# Reshaping a minibinder against SufU

Let's begin with a cysteine on a loop, with a second cysteine and several arginines nearby. It marks our site on SufU from Komagataeibacter, a sulfur transfer protein of Fe-S cluster assembly.

Here is the target: MAQDDLYRTVVLQRAKVPHYAGPLAEANMQGQGTNPLCGDRVHLHAVVDAQGRIDRIRHETRGCAICAASADLMAEGVTGQEPARIRQIHADLATAVETGRAPEGLGELSAFAPLHRHRSRIRCAMLPWTALIEMLNDDRDR

And here is our starting binder, 68 residues long: SPEAKFLKNLLIISVERFIRFNPKNEEAVSVAKKLLKFLYKEGDKLTAEELEKLISEFERFMAEVENQ

Predicted structure:
Amino acid sequence: MAQDDLYRTVVLQRAKVPHYAGPLAEANMQGQGTNPLCGDRVHLHAVVDAQGRIDRIRHETRGCAICAASADLMAEGVTGQEPARIRQIHADLATAVETGRAPEGLGELSAFAPLHRHRSRIRCAMLPWTALIEMLNDDRDR
Amino acid sequence: SPEAKFLKNLLIISVERFIRFNPKNEEAVSVAKKLLKFLYKEGDKLTAEELEKLISEFERFMAEVENQ
């Protein structure tokens, strides 16, 4: 109960006042994702180094508040991280939204675990992550 | 209920964002503003089930606007 209220507060705060929104003029990588069922759209702008570490990332989101909050918390959580760590966080978040049980170490992203009871909202939370992983896969494949 | 309050605030933020990001679509913005006004006036009286339905309806509305 009290923990669920904290998670709800985090989601609402980041949807309303994102910390990582906007374009990024120096970006050397771009990502995007859409969910036509609810009109969500995500654009990612990142500076990625030669090892795939994300030096800086910003997002521009359209659509629902969950998508916006997820993109913002993602940007915070992956800044400074290597691809292996990013893929682990993505997998842990997927587990949390599917089961309602957040793996240890997920941090504020555990705020999305209650979405397991709101199945239609899970895609909103995962869209930014799908866009990021696809972006990183394209970089590796170069 | 805490769940209903959460869903209400989530919808309010989604509607506010839609209005901000679609300023040239006057008809869509007018619809969204009416929904926002209703939520501020009556939103606390709605159940979680009613709010989930409104969220789904607004998502379909957003998808229609996005797809032209």
């Amino acid at each position: 109960m009290a923990q669920d209220d904290l998670y709800r507060t985090v989601v609402l705060q980041r949807a309303k006042v994102p910390h990582y929104a906007g374009p990024l003029a120096e970006a050397n990588m771009q990502g995007q994702g859409t969910n036509p069922l609810c009109g969500d759209r995500v654009h990612l702008h990142a500076v990625v180094d030669a090892q795939g570490r994300i030096d800086r990332i910003r997002h521009e989101t359209r659509g629902c508040a969950i998508c916006a909050a997820s993109a913002d918390l993602m940007a915070e959580g992956v800044t400074g991280q290597e691809p292996a760590r990013i893929r682990q966080i993505h997998a842990d978040l997927a587990t949390a939204v599917e089961t309602g049980r957040a793996p240890e170490g997920l941090g504020e992203l555990s705020a999305f675990a209650p979405l397991h009871r709101h199945r239609s909202r899970i895609r909103c939370a995962m869209l930014p992550w799908t866009a990021l992983i696809e972006m990183l896969n394209d970089d590796r494949d170069r | 209920s805490p769940e209903a309050k959460f869903l209400k605030n989530l919808l309010i933020i989604s509607v506010e964002r839609f209005i901000r990001f679609n300023p040239k679509n006057e008809e869509a913005v007018s619809v969204a503003k009416k929904l926002l006004k209703f939520l501020y006036k009556e939103g606390d009286k709605l159940t979680a089930e009613e709010l989930e339905k409104l969220i789904s309806e607004f998502e379909r509305f957003m998808a229609e606007v996005e797809n032209q």

The binder faces the target's C38 and its surroundings with helices 1 and 3. Every structure and binding outcome here is computed, and none is measured. We build each candidate on the best so far, the working design, and compare the two.

## S14L

The binder's S14, in helix 1, hydrogen-bonds to the backbone of target A65. If we apply S14L, binding is predicted to drop sharply. No reliable placement emerges. Leucine's side chain cannot make that bond and may be too bulky.

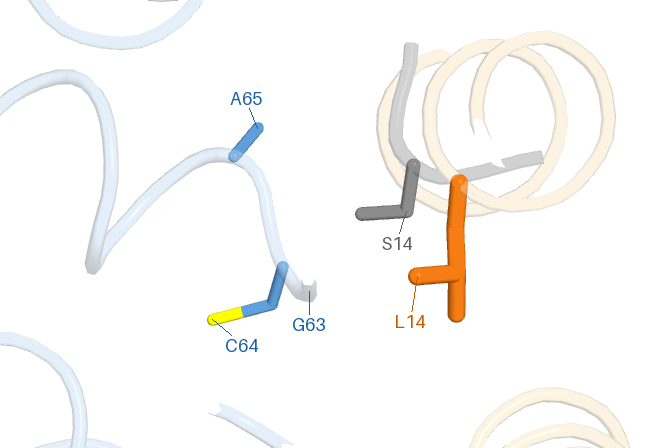
S14L, with the old side chain gray, the new one orange, and target G63, C64 and A65 blue. Here and below, any dashes link polar atoms that lie close in one sampled model; a bond that most other predictions lack is treated as absent in the text.

## E52N

In helix 3, binder E52 hydrogen-bonds to target H118. Given E52N, the binder is expected to bind better. Asparagine makes two hydrogen bonds with target R121, one involving backbone, while binder E59 loses its salt bridge to that arginine. The shorter side chain seems to fit better, and we carry E52N forward.

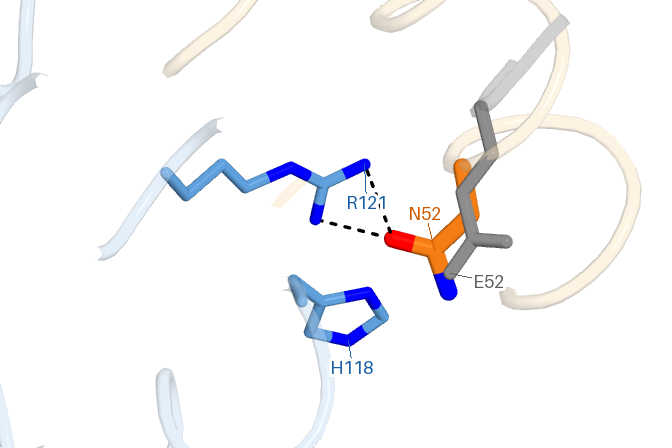
E52N beside target H118 and R121.

## L10F/I13S

Binder L10 rests against target L12, A65 and I66, and binder I13 against target L12, A15, K16 and A65. Under L10F/I13S, predicted affinity falls steeply. The binder's position becomes uncertain. Phenylalanine may crowd this largely hydrophobic patch, or serine may leave it uncovered; we cannot separate the two.

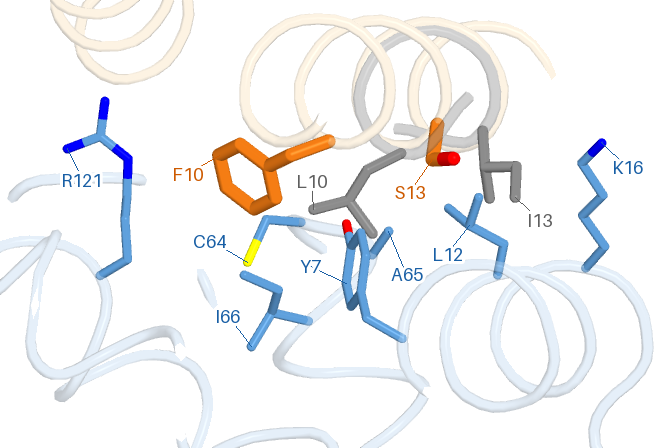
L10F/I13S among target residues including L12, K16, A65 and I66.

## F6E

Binder F6, early in helix 1, lies against target R8, V11 and L12. If we apply F6E, computed binding goes far down. Glutamate contacts target R8 and forms a salt bridge there, but leaves V11 and L12. Elsewhere, binder R17 and E66 gain polar contacts, and binder F21 parts from target R62. The new bonds apparently cannot replace the lost packing.

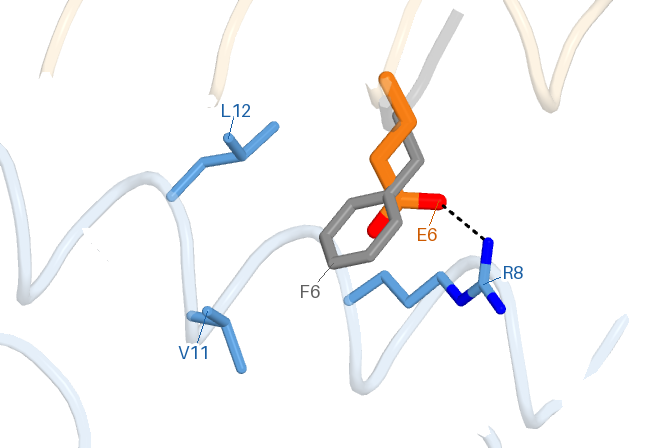
F6E with target R8, V11 and L12.

## F6Q

We start again from binder F6 against target R8, V11 and L12. Given F6Q, the binder is predicted to bind far worse. Glutamine touches only target Y7 and R8. Since it is neutral, the likely problem shared with glutamate is losing the ring that covers target L12.

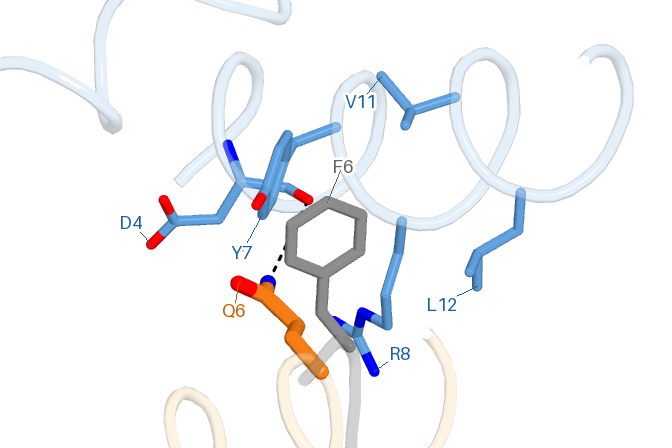
F6Q near target Y7, R8, V11 and L12.

## S14K

Return to binder S14 and its hydrogen bond to the backbone of target A65. Under S14K, modelled affinity plunges. We get no trustworthy arrangement of the complex. Taken with leucine, lysine suggests that this spot has little room beyond a serine.

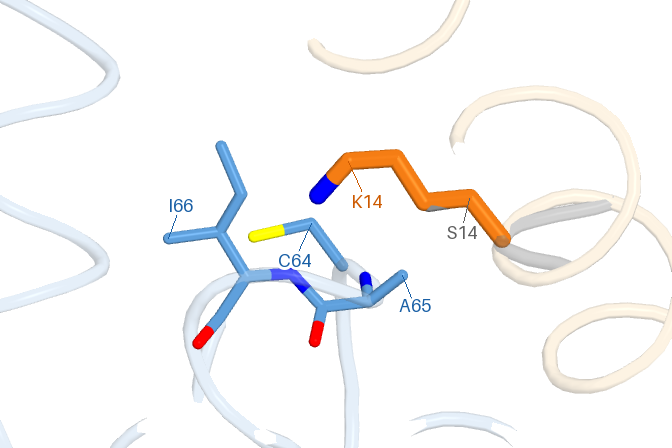
S14K laid onto the earlier design's pose, with target C64, A65 and I66.

## E59K

In the working design, E59 on helix 3 touches target C38 and hydrogen-bonds to target S120. If we apply E59K, binding is expected to weaken greatly. Lysine still reaches C38, but brings its positive charge close to target R121, so repulsion is a plausible cause.

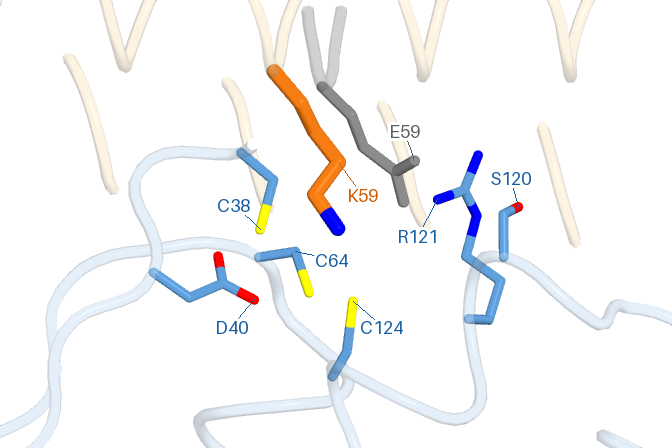
E59K amid target C38, C64, S120 and R121.

## L10R/F21Q

Binder L10 sits on target L12, A65 and I66, while binder F21, further along helix 1, leans on target R62. Given L10R/F21Q, the binder is predicted to bind much worse. Its placement is unresolved. Burying arginine in a hydrophobic patch is probably costly, though losing the ring may also matter.

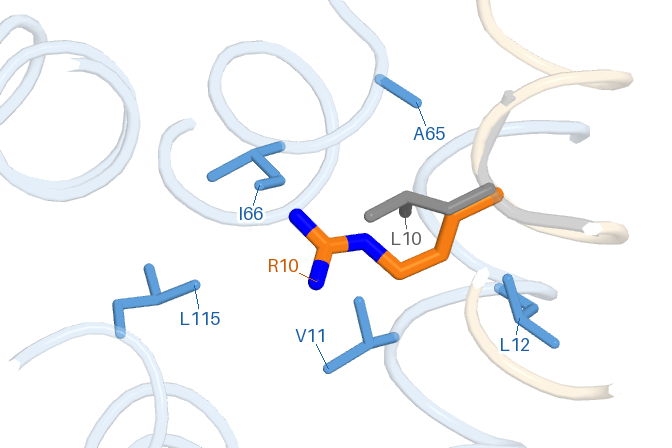
L10R laid onto the earlier design's pose, near target L12, A65 and I66.

## E3W/F6Y

Binder E3 only grazes target R8 at this stage, and binder F6 covers target R8, V11 and L12. Under E3W/F6Y, predicted affinity moves upward. Tryptophan lies against target R8 and P114, while tyrosine retains R8 and L12. Aromatic faces suit arginine and proline, which may explain the gain, but neither mutation is tried alone. Both enter the working design.

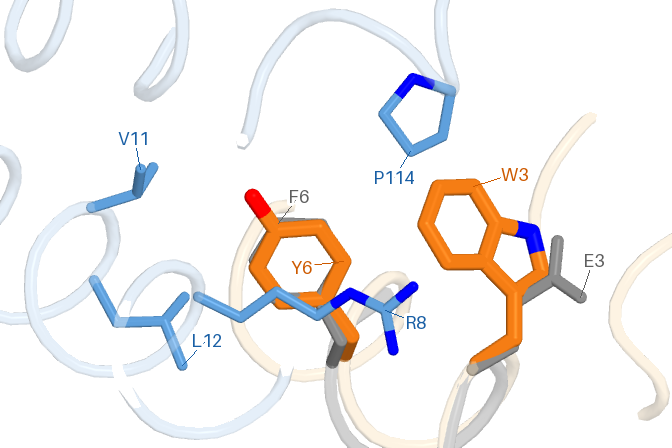
E3W/F6Y with target R8, V11, L12 and P114.

## L10Y/E59D

Binder L10 now contacts target L12 and I66; binder E59 still meets target C38 and S120. If we apply L10Y/E59D, computed binding drops a long way. No dependable complex appears. Tyrosine may be too large for leucine's place, although the shorter reach of aspartate could contribute.

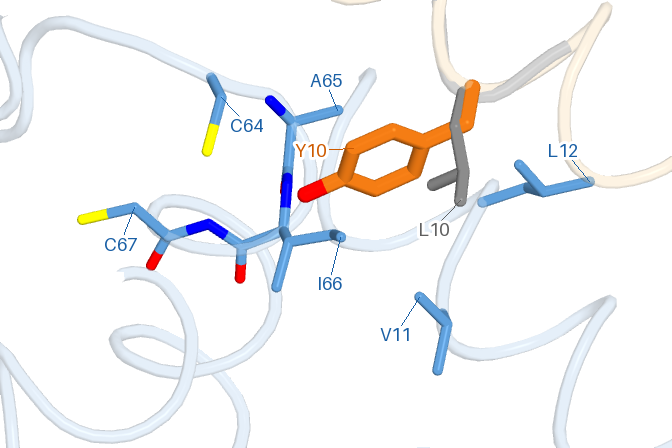
L10Y laid onto the earlier design's pose, beside target L12, A65 and I66.

## A63Y

Binder A63, in helix 3, nestles against target C38. Given A63Y, the binder is expected to bind far worse. Tyrosine keeps that contact and adds target P36, so the contacts alone don't explain the loss. Perhaps the loop accommodates a large ring poorly.

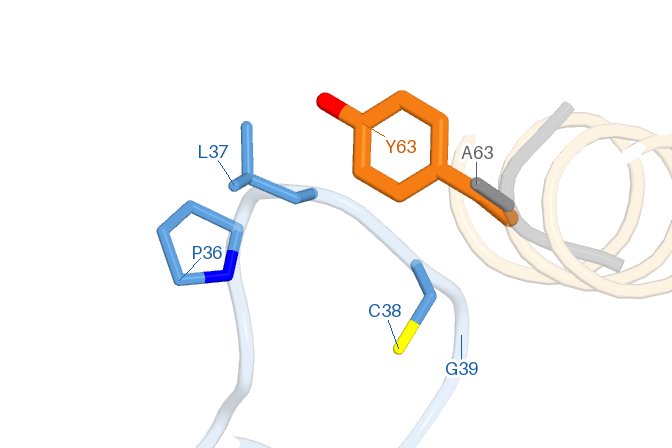
A63Y alongside target P36, L37, C38 and G39.

## M62R

Next door, binder M62 lies on target G63 and C64. Under M62R, modelled affinity moves far downward. Arginine hydrogen-bonds to the target backbone at C38 and G63 and pairs with target D40, but leaves C64. Other contacts shift both ways, including a lost hydrogen bond from binder N52 to target R121. Burying a charge here may cost more than the new bonds repay.

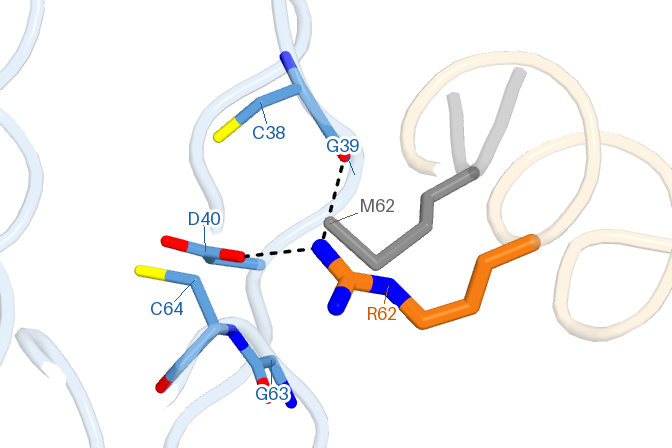
M62R with target C38, D40, G63 and C64.

## I55L

Binder I55, in helix 3, rests on target R121. If we apply I55L, binding is predicted to stay about flat. Leucine holds the same contact, and binder S56 and E59 gain polar contacts with that arginine, without evident benefit. Either hydrophobic shape seems to serve, and the working design keeps I55.

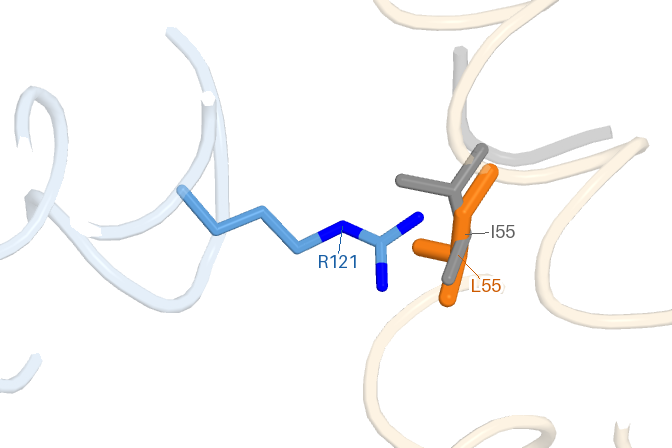
I55L next to target R121.

## E59H

Recall that binder E59 touches target C38 and hydrogen-bonds to target S120. Given E59H, the binder is predicted to bind better. Histidine contacts both target C38 and C64, and binder S56 gains a hydrogen bond to target R121. Meanwhile, binder L10 and M62 lose target I66 and G63, respectively. A mostly neutral ring may suit the cysteines without lysine's repulsion. We carry E59H forward.

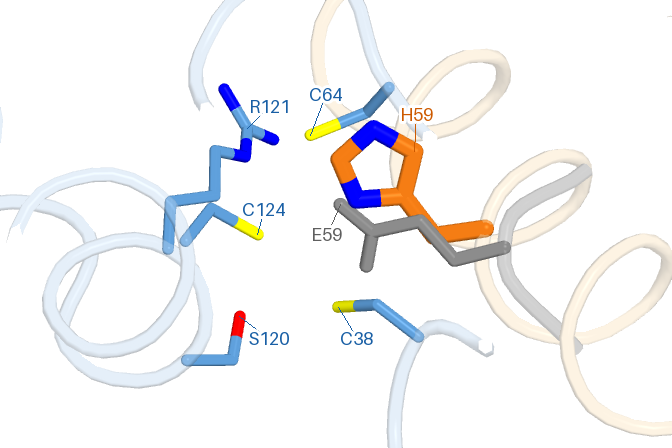
E59H among target C38, C64, S120, R121 and C124.

## A63G

Binder A63 presents its methyl group to target C38. Under A63G, computed affinity hardly moves. Glycine only brushes the target from P36 to G39, and binder R17 loses a hydrogen bond to target T61. Staying small appears to matter more than the methyl itself. We keep A63.

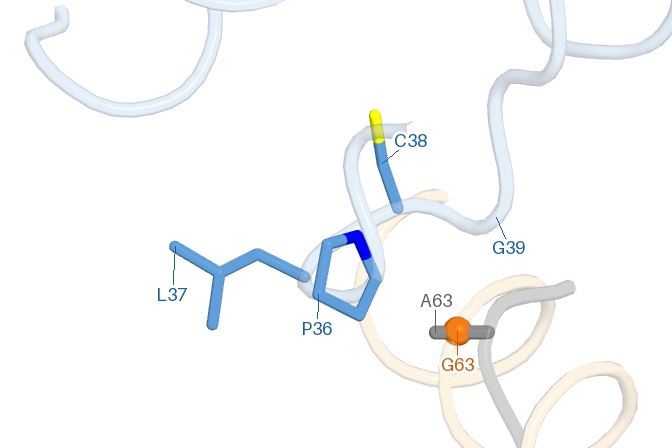
A63G facing target P36, L37, C38 and G39.

## N52D/E66A

Binder N52 hydrogen-bonds to target R121, while binder E66, late in helix 3, touches target G39 and forms salt bridges with target R41 and R62. If we apply N52D/E66A, predicted binding stays roughly level. Aspartate keeps the backbone hydrogen bond, forms a salt bridge with R121 and touches target H118. Alanine retains only G39, and binder L10 regains target I66. Gains and losses may cancel, or both may be small. Neither mutation is kept.

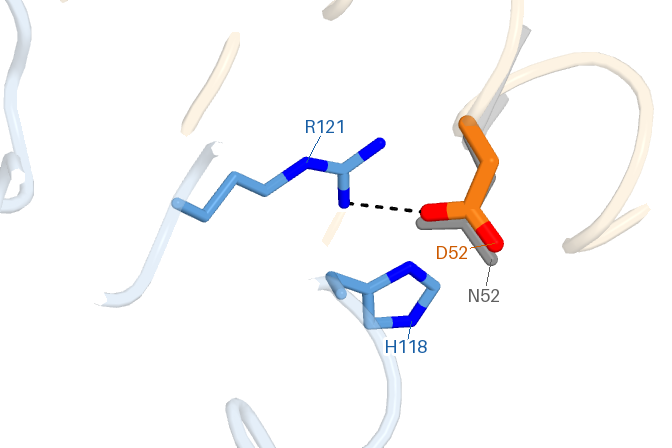
N52D beside target H118 and R121.

## What SufU asks of a binder

The best design overall carries E3W/F6Y/E52N/E59H and is predicted to bind far better than the start, with a confidently modelled interface.

Here is its sequence: SPWAKYLKNLLIISVERFIRFNPKNEEAVSVAKKLLKFLYKEGDKLTAEELNKLISEFHRFMAEVENQ

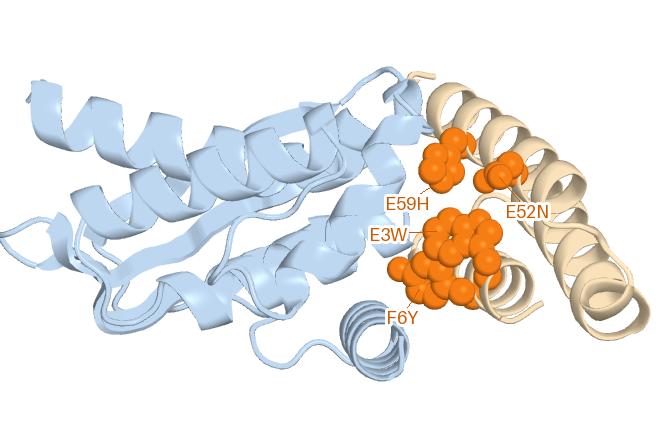
The whole final complex, with the target pale blue, the binder pale orange and the E3W/F6Y/E52N/E59H side chains as orange spheres.

On binder helix 1, the predictions favor aromatic rings at 3 and 6, covering target R8, P114 and L12, and disfavor glutamate or glutamine at 6. They favor keeping binder L10 and I13 against target L12, though that evidence comes only from paired mutations. Binder position 14 does best as a small serine bonded to the backbone of target A65. Binder R17, never varied, adds hydrogen bonds to target T61 and G63.

On binder helix 3, they favor a short polar side chain at 52 and isoleucine or leucine at 55, both meeting target R121. Facing the target's cysteines, they prefer histidine at binder position 59, methionine at 62 and something small at 63. Avoid lysine at 59, arginine at 62 and a bulky ring at 63: even where these add contacts, predicted binding is far weaker.